# Nanobody mutations against a bacterial DUF2190 family protein

The target is a bacterial protein of the DUF2190 family.

Target sequence: MNARYWQKGETLDYTATKEAVTNGQVVSLGGRIGVAGNDIAKGETGALHVTGVFIMEKAASVTVTMGAALYFDESEEKITTVAAGNVPAGYAAADAGASDATVLVNIGDPNGAAAEVAAVHDSLALKDTSGKVYDITVSTSGTLTATARE

Its site combines strands, which offer backbone groups and hydrophobic side chains, with loops rich in glutamate. The binder is a nanobody (VHH), numbered sequentially rather than by an antibody scheme.

Starting nanobody: QVQLVESGGGLVQAGGSLRLSCAASRRTIISYPMAWFRQAPGKEREFVAKISKSGLYTTYGDSVKGRFTISRDNAEYLVYLQMDSLKPEDTAVYYCAAEKPDGRDTRDPKNYYWGQGTQVTVSS

Predicted structure:
């Protein structure tokens, strides 16, 4: 199977199967976000921007530095710096202060792996505040043991 | 001021259905994520469901997931809670709520403006 060119991909066709979408609304695709380029009635297909820098609502009390990885909080419909439970949105195109209501987001690079699946480890190496390394293991009864590295 | 008026509560047999409504001002409906909470006698207020301003994103408490559906009609300034497969454990006062702009914990009751509540009683 060979690949062939289809389109430039700055916008994608999006079908609003659950609810209607309004122009400028942020739409989660799970692994990234897009911004609706027109009003899209329920069951209709419209344009979704998947590249570009957009002005988006920012979570309260969150300070953002230019280049920081950003995430879309679906329940609040706001941009945050917290990755856990949120959708990769891209990165900050400029600083935003804690009291700013908005942030500039470059959505073309989502910055994100999908939510990381928790790995299962036989042990963990942890460093205390003095720099000493311990190996942490768990017994078959659930007891944690820290063993200093020689 | 944020004003929320619940309706649609009542007595229903286990396995039955009810639809609760929450009326609010246009400004409230278009400005805030909306939620339902419930409080059984002697218990703390429990998160039931939340819907984002756009209506695109919904969240449910574990005990109601799959049985309850939150929706909104921004044109009529209403928020609904469709409750199916009701159980005696669902008996409570149900509150409509609007999320305050600074809500960091979307399930903390202190982050919401509250309606007066409507009683739902599920008989066995």

CDR2 makes most of the initial contacts, reaching the target's Gln25–Ser28 strand and acidic Glu74–Glu77 stretch, while binder Lys53 forms a salt bridge with target Glu57. All structures and outcomes here are computational predictions, and none has been confirmed by experiment. Each mutant is built on and compared with the running best, initially the starting nanobody, and its mutations carry forward only if it ranks better.

## 1. Ile30→Ser

Ile30, in CDR1, has no steady contact with the target. The mutant ranks far worse and cannot be placed confidently on the site. The contacts do not explain this loss.

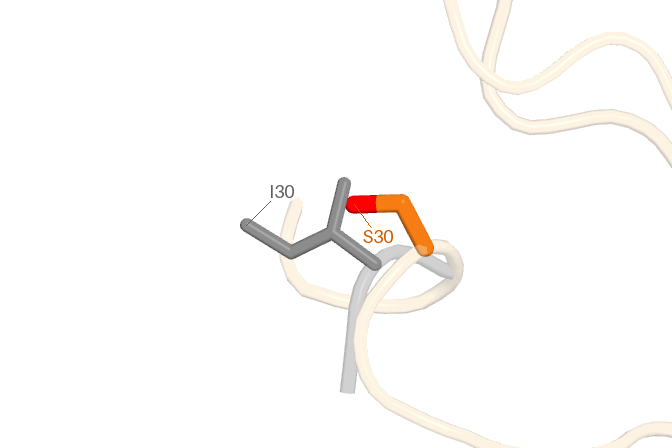
Ile30→Ser on the earlier pose, with the old side chain gray, the new one orange and no target residue (otherwise blue) near enough to draw. Here and below, any dashes link polar atoms that lie close in one sampled model; some don't hold up in repeat predictions, and the text doesn't count them.

## 2. Leu56→Val + Tyr57→Phe

In CDR2, Leu56 rests against target Glu19, Val21 and Gln25. Binder Tyr57 hydrogen-bonds to the target backbone at Val26 and Ser28, and lies against Ser28, Phe72, Glu74 and Glu77. The pair is predicted to be strongly deleterious. No reliable pose emerges, perhaps because phenylalanine lacks the hydrogen-bonding hydroxyl, because valine has less reach, or both.

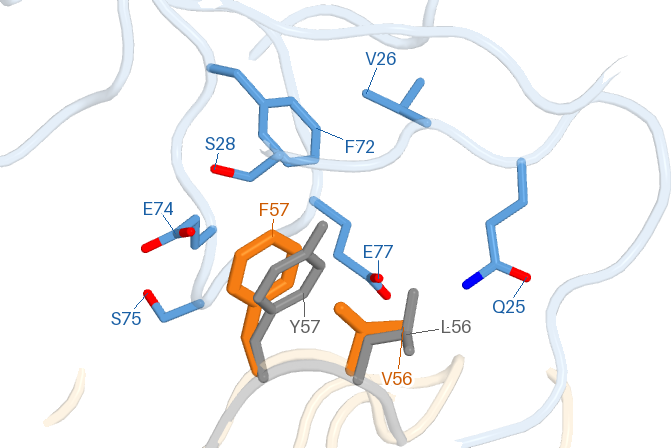
Leu56→Val + Tyr57→Phe on the earlier pose, near target Gln25, Val26, Ser28 and Phe72.

## 3. Lys50→Pro + Leu56→Arg + Arg104→Ser

Lys50 in CDR2 forms a salt bridge with target Glu76, binder Leu56 covers the patch around target Val21, and Arg104 in CDR3 makes no lasting contact. This combination ranks far worse, and its placement is uncertain. Proline may distort the backbone and arginine may suit the partly nonpolar patch poorly, but the effects cannot be separated.

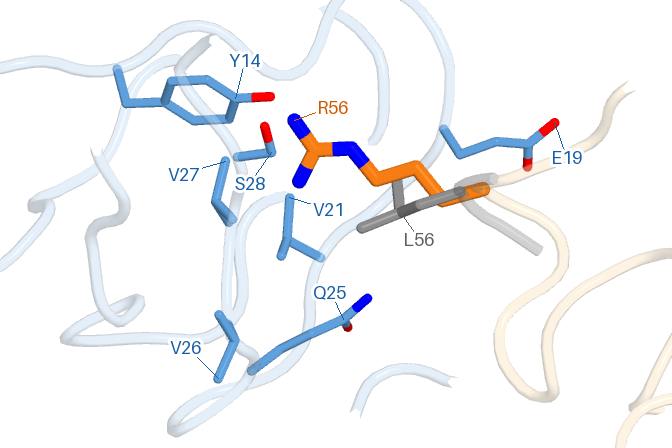
Leu56→Arg on the earlier pose, near target Glu19, Val21 and Gln25.

## 4. Glu99→Arg

Glu99 in CDR3 sits close to target Glu76, which carries the same charge. Reversing the binder's charge is predicted to be deleterious. No dependable pose results, so any relief of repulsion seems to be outweighed, possibly by the difficulty of fitting a longer side chain.

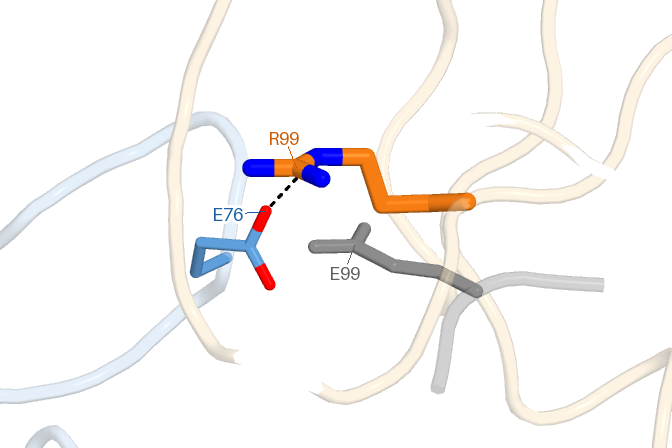
Glu99→Arg beside target Glu76.

## 5. Ile30→Ser + Asp102→Gly + Gly103→Ala

Binder Ile30 has no steady partner, while Asp102 and Gly103 in CDR3 only graze target Ala60 and Glu76, respectively. The mutant ranks far worse and finds no convincing position. Ile30→Ser alone already causes a large loss in this background, so little can be concluded about the CDR3 mutations.

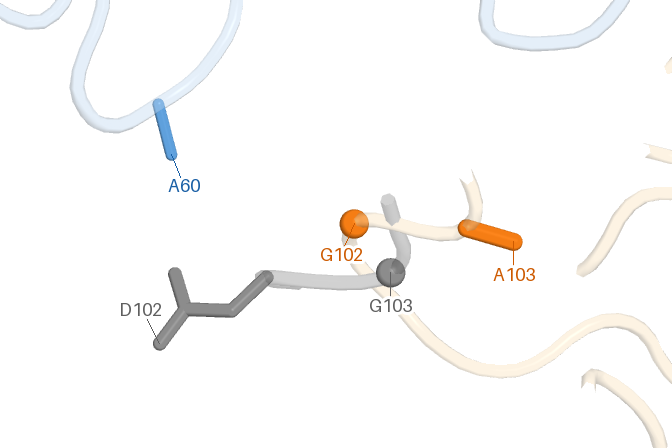
Asp102→Gly + Gly103→Ala with target Ala60.

## 6. Gly55→Gln + Tyr57→Asp + Asp102→Glu

Binder Gly55 and Asp102 brush target Glu19 and Ala60, respectively, whereas Tyr57 spans the target's strand and acidic stretch. Together the mutations are predicted to be strongly deleterious, leaving the complex poorly defined. Aspartate is a plausible contributor, since it removes the ring and brings negative charge near target Glu74 and Glu77.

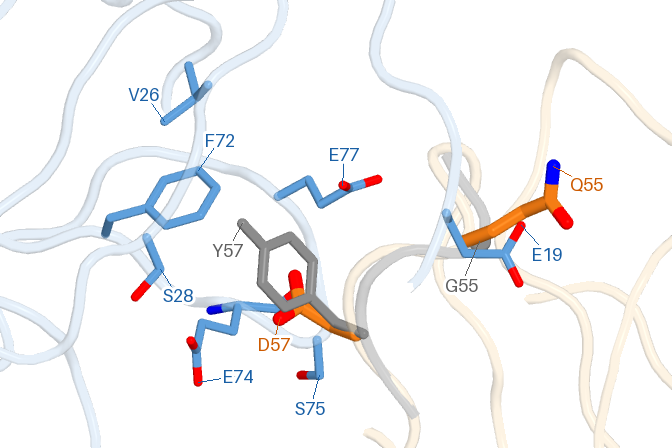
Gly55→Gln + Tyr57→Asp on the earlier pose, near target Glu19, Phe72, Glu74 and Glu77.

## 7. Ser54→Val

Ser54 in CDR2 hydrogen-bonds to target Gln25 and Glu77, engaging the latter through its backbone as well. With valine, the design ranks far worse and has no trustworthy pose. The likely cause is the exchange of a small hydroxyl-bearing side chain for a branched, nonpolar one beside a carboxylate.

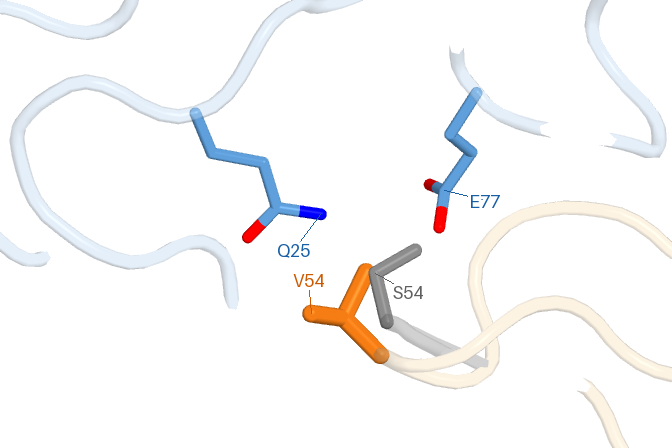
Ser54→Val on the earlier pose, with target Gln25 and Glu77.

## 8. Tyr57→Trp

Binder Tyr57 combines hydrogen bonds to the target backbone with packing against target Phe72 and its neighbors. Tryptophan is predicted to be strongly deleterious, and the nanobody's position becomes uncertain. Aromatic character is apparently not enough: the indole is bulkier and cannot reproduce the geometry of tyrosine's hydroxyl.

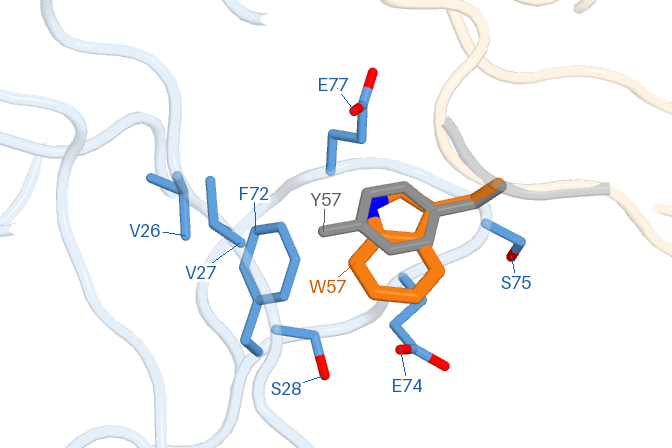
Tyr57→Trp on the earlier pose, near target Val26, Ser28 and Phe72.

## 9. Ser54→Asp + Gly55→Leu + Tyr57→Trp

Within CDR2, Ser54 bonds to target Gln25 and Glu77, Gly55 skims target Glu19, and Tyr57 holds the target strand. The mutant ranks far worse, with no clear binding arrangement. Tryptophan alone could account for this, although aspartate may also repel target Glu77.

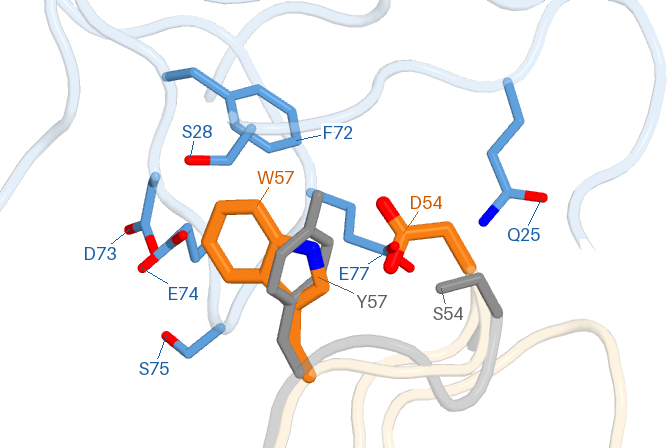
Ser54→Asp + Tyr57→Trp on the earlier pose, near target Gln25, Phe72 and Glu77.

## 10. Lys50→His + Gly103→Ala

Binder Lys50 makes the salt bridge to target Glu76, which binder Gly103 touches only lightly. The pair ranks far better and becomes the running best.

His50 gives up the salt bridge and lies against target Ser75, while Ala103 remains in marginal contact with target Glu76. The compact ring may fit this loop better than flexible lysine, or alanine may stiffen CDR3. Neither mutation can be credited alone, but this salt bridge is evidently dispensable here.

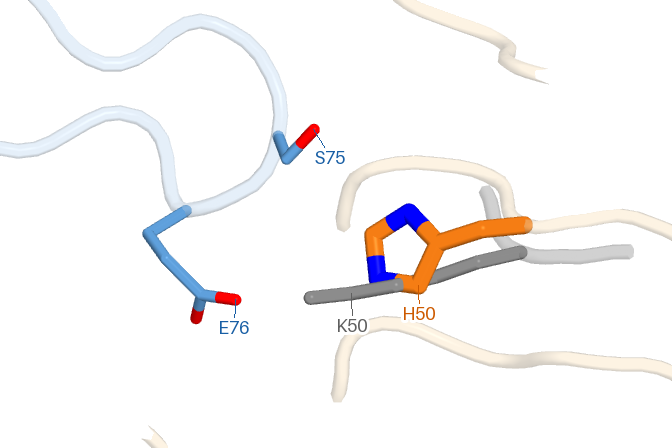
Lys50→His with target Ser75 and Glu76.

## 11. Glu99→Lys

Binder Glu99 still faces the like charge of target Glu76. Lysine here ranks worse than the running best.

Lys99 does form a salt bridge with target Glu76. Binder Pro33 also settles against target Ser75 and Glu76, and binder His50 gains a hydrogen bond to that serine, but binder Asp102 loses its packing against target Ala60. As with arginine, a long cationic side chain may disturb CDR3 enough to outweigh a favorable charge pair.

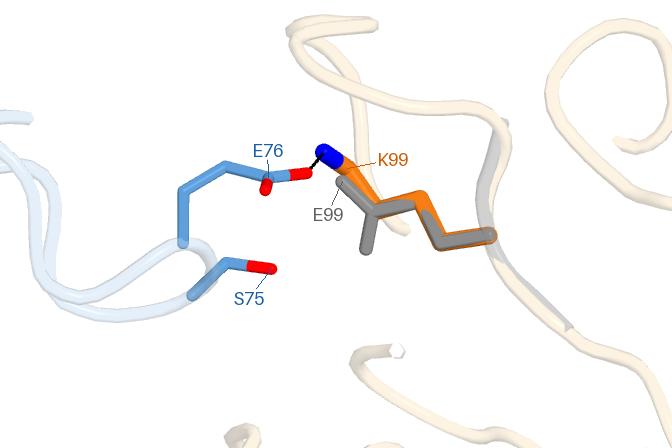
Glu99→Lys near target Ser75 and Glu76, with the old binder laid onto the new pose.

## 12. Ser52→Leu + Asp102→Tyr

Ser52 in CDR2 nestles against target Glu77 and hydrogen-bonds to it, and binder Asp102 now rests on target Ala60. Enlarging both is predicted to be strongly deleterious. No reliable complex is obtained; leucine cannot supply serine's side-chain hydrogen bond, and either replacement could crowd the interface.

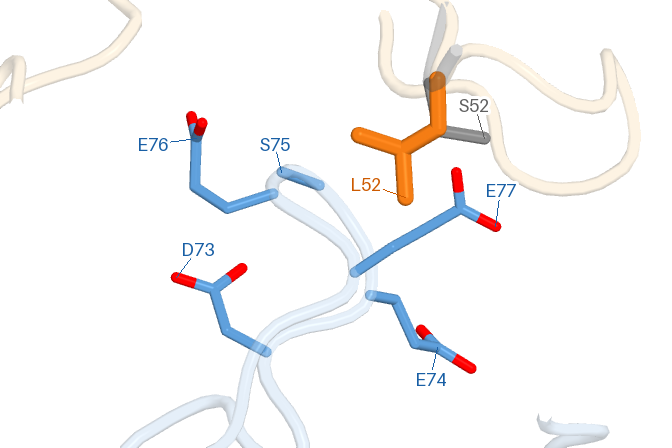
Ser52→Leu on the earlier pose, beside target Asp73 through Glu77.

## 13. His50→Lys + Ser52→Thr

Binder His50 contacts target Ser75, and binder Ser52 bonds to target Glu77. This mutant ranks far worse and lacks a well-defined pose. Restoring lysine may undo part of the earlier gain, while threonine keeps a hydroxyl but adds a methyl group that may not fit.

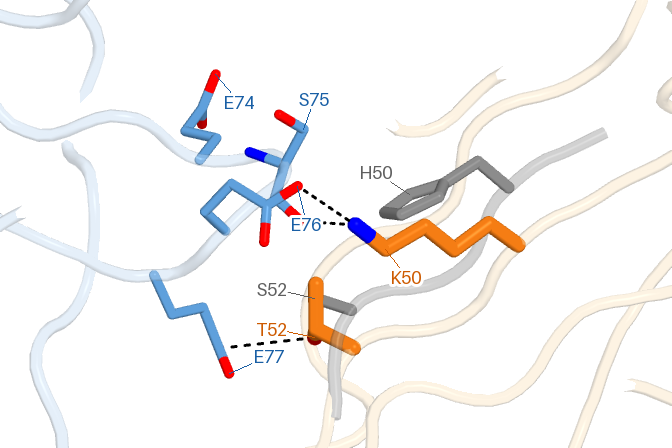
His50→Lys + Ser52→Thr beside target Glu74 through Glu77.

## 14. Tyr57→Lys + Ala103→Thr

Binder Tyr57 retains its bonds to the target strand and its packing around target Phe72, while binder Ala103 just reaches target Glu76. The combination is predicted to be strongly deleterious, and its placement is unresolved. Positive charge near the glutamates probably cannot substitute for tyrosine's ring and hydroxyl, though threonine may contribute to the loss.

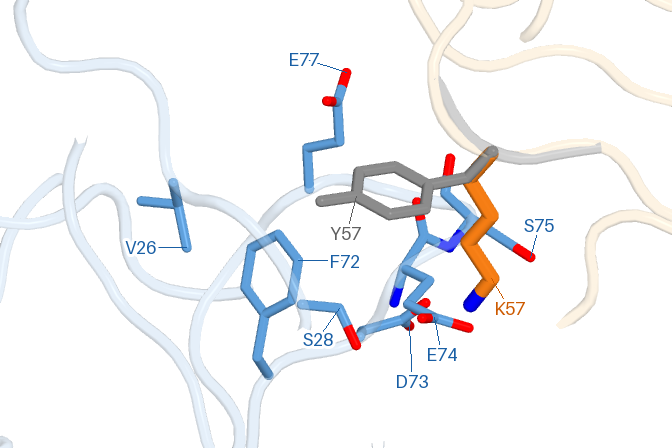
Tyr57→Lys on the earlier pose, near target Ser28, Phe72, Glu74 and Glu77.

## 15. Pro33→His

Pro33 in CDR1 makes only glancing contact with target Ser75 and Glu76. Histidine is predicted to be beneficial and joins the running best.

His33 hydrogen-bonds to the backbone of target Glu76 and presses against Glu76 and Glu77. Target Glu77 meanwhile loses its hydrogen bonds with binder Ser52 and the backbone of binder Lys53. The closer engagement of CDR1 appears to more than repay those losses.

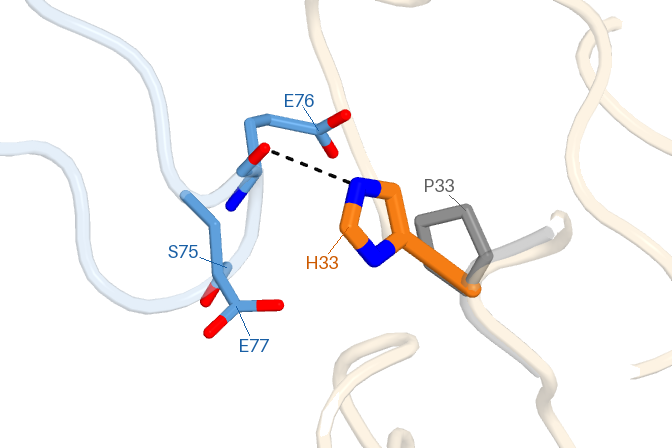
Pro33→His with target Ser75, Glu76 and Glu77.

## 16. Ile29→Phe + Ile30→Ser + Thr106→Asn

Neither CDR1 isoleucine contacts the target consistently, and Thr106 in CDR3 only brushes target Ser75 and Glu76. The mutant ranks better, and all three mutations are kept.

Asn106 hydrogen-bonds to both of those target residues, and binder Ser52 regains its bond to target Glu77. Binder Phe29 and Ser30 make no steady contact. The asparagine amide is a plausible source of the gain, but it is not tested alone. Ile30→Ser, strongly deleterious in the starting design, seems to depend on its sequence context.

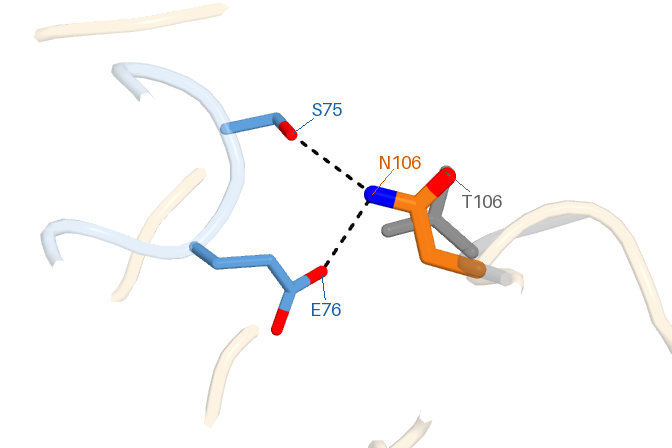
Thr106→Asn near target Ser75 and Glu76, with the old binder laid onto the new pose.

## What the predictions favor

The best design overall is mutant 16, which ranks far better than the start and has a confidently predicted interface. It carries Ile29→Phe + Ile30→Ser + Pro33→His + Lys50→His + Gly103→Ala + Thr106→Asn.

Final nanobody: QVQLVESGGGLVQAGGSLRLSCAASRRTFSSYHMAWFRQAPGKEREFVAHISKSGLYTTYGDSVKGRFTISRDNAEYLVYLQMDSLKPEDTAVYYCAAEKPDARDNRDPKNYYWGQGTQVTVSS

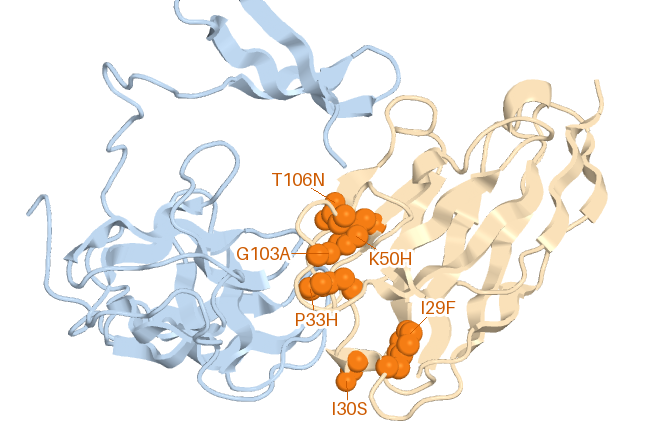
The final complex, with the target pale blue, the binder pale orange and side chains that differ from the start as orange spheres.

The predictions favor a CDR2 with tyrosine at 57 to bond to the target strand and pack beside target Phe72, and a small serine at 54 to engage target Glu77. Binder Ser52 on that glutamate and Leu56 over target Val21 also appear preferred, though they are changed only in combinations. Binder Lys53 and Asp102 add salt bridges to target Glu57 and Lys78, respectively.

Around target Ser75–Glu77, the favored designs use polar side chains that pack or hydrogen-bond: histidine at binder positions 33 and 50 and asparagine at 106, with only His33 supported by a single mutation.

The predictions disfavor replacing binder Tyr57, enlarging either CDR2 serine, and putting lysine or arginine at 99. Although the site is acidic, close fit and well-placed hydrogen bonds appear to serve it better than added positive charge.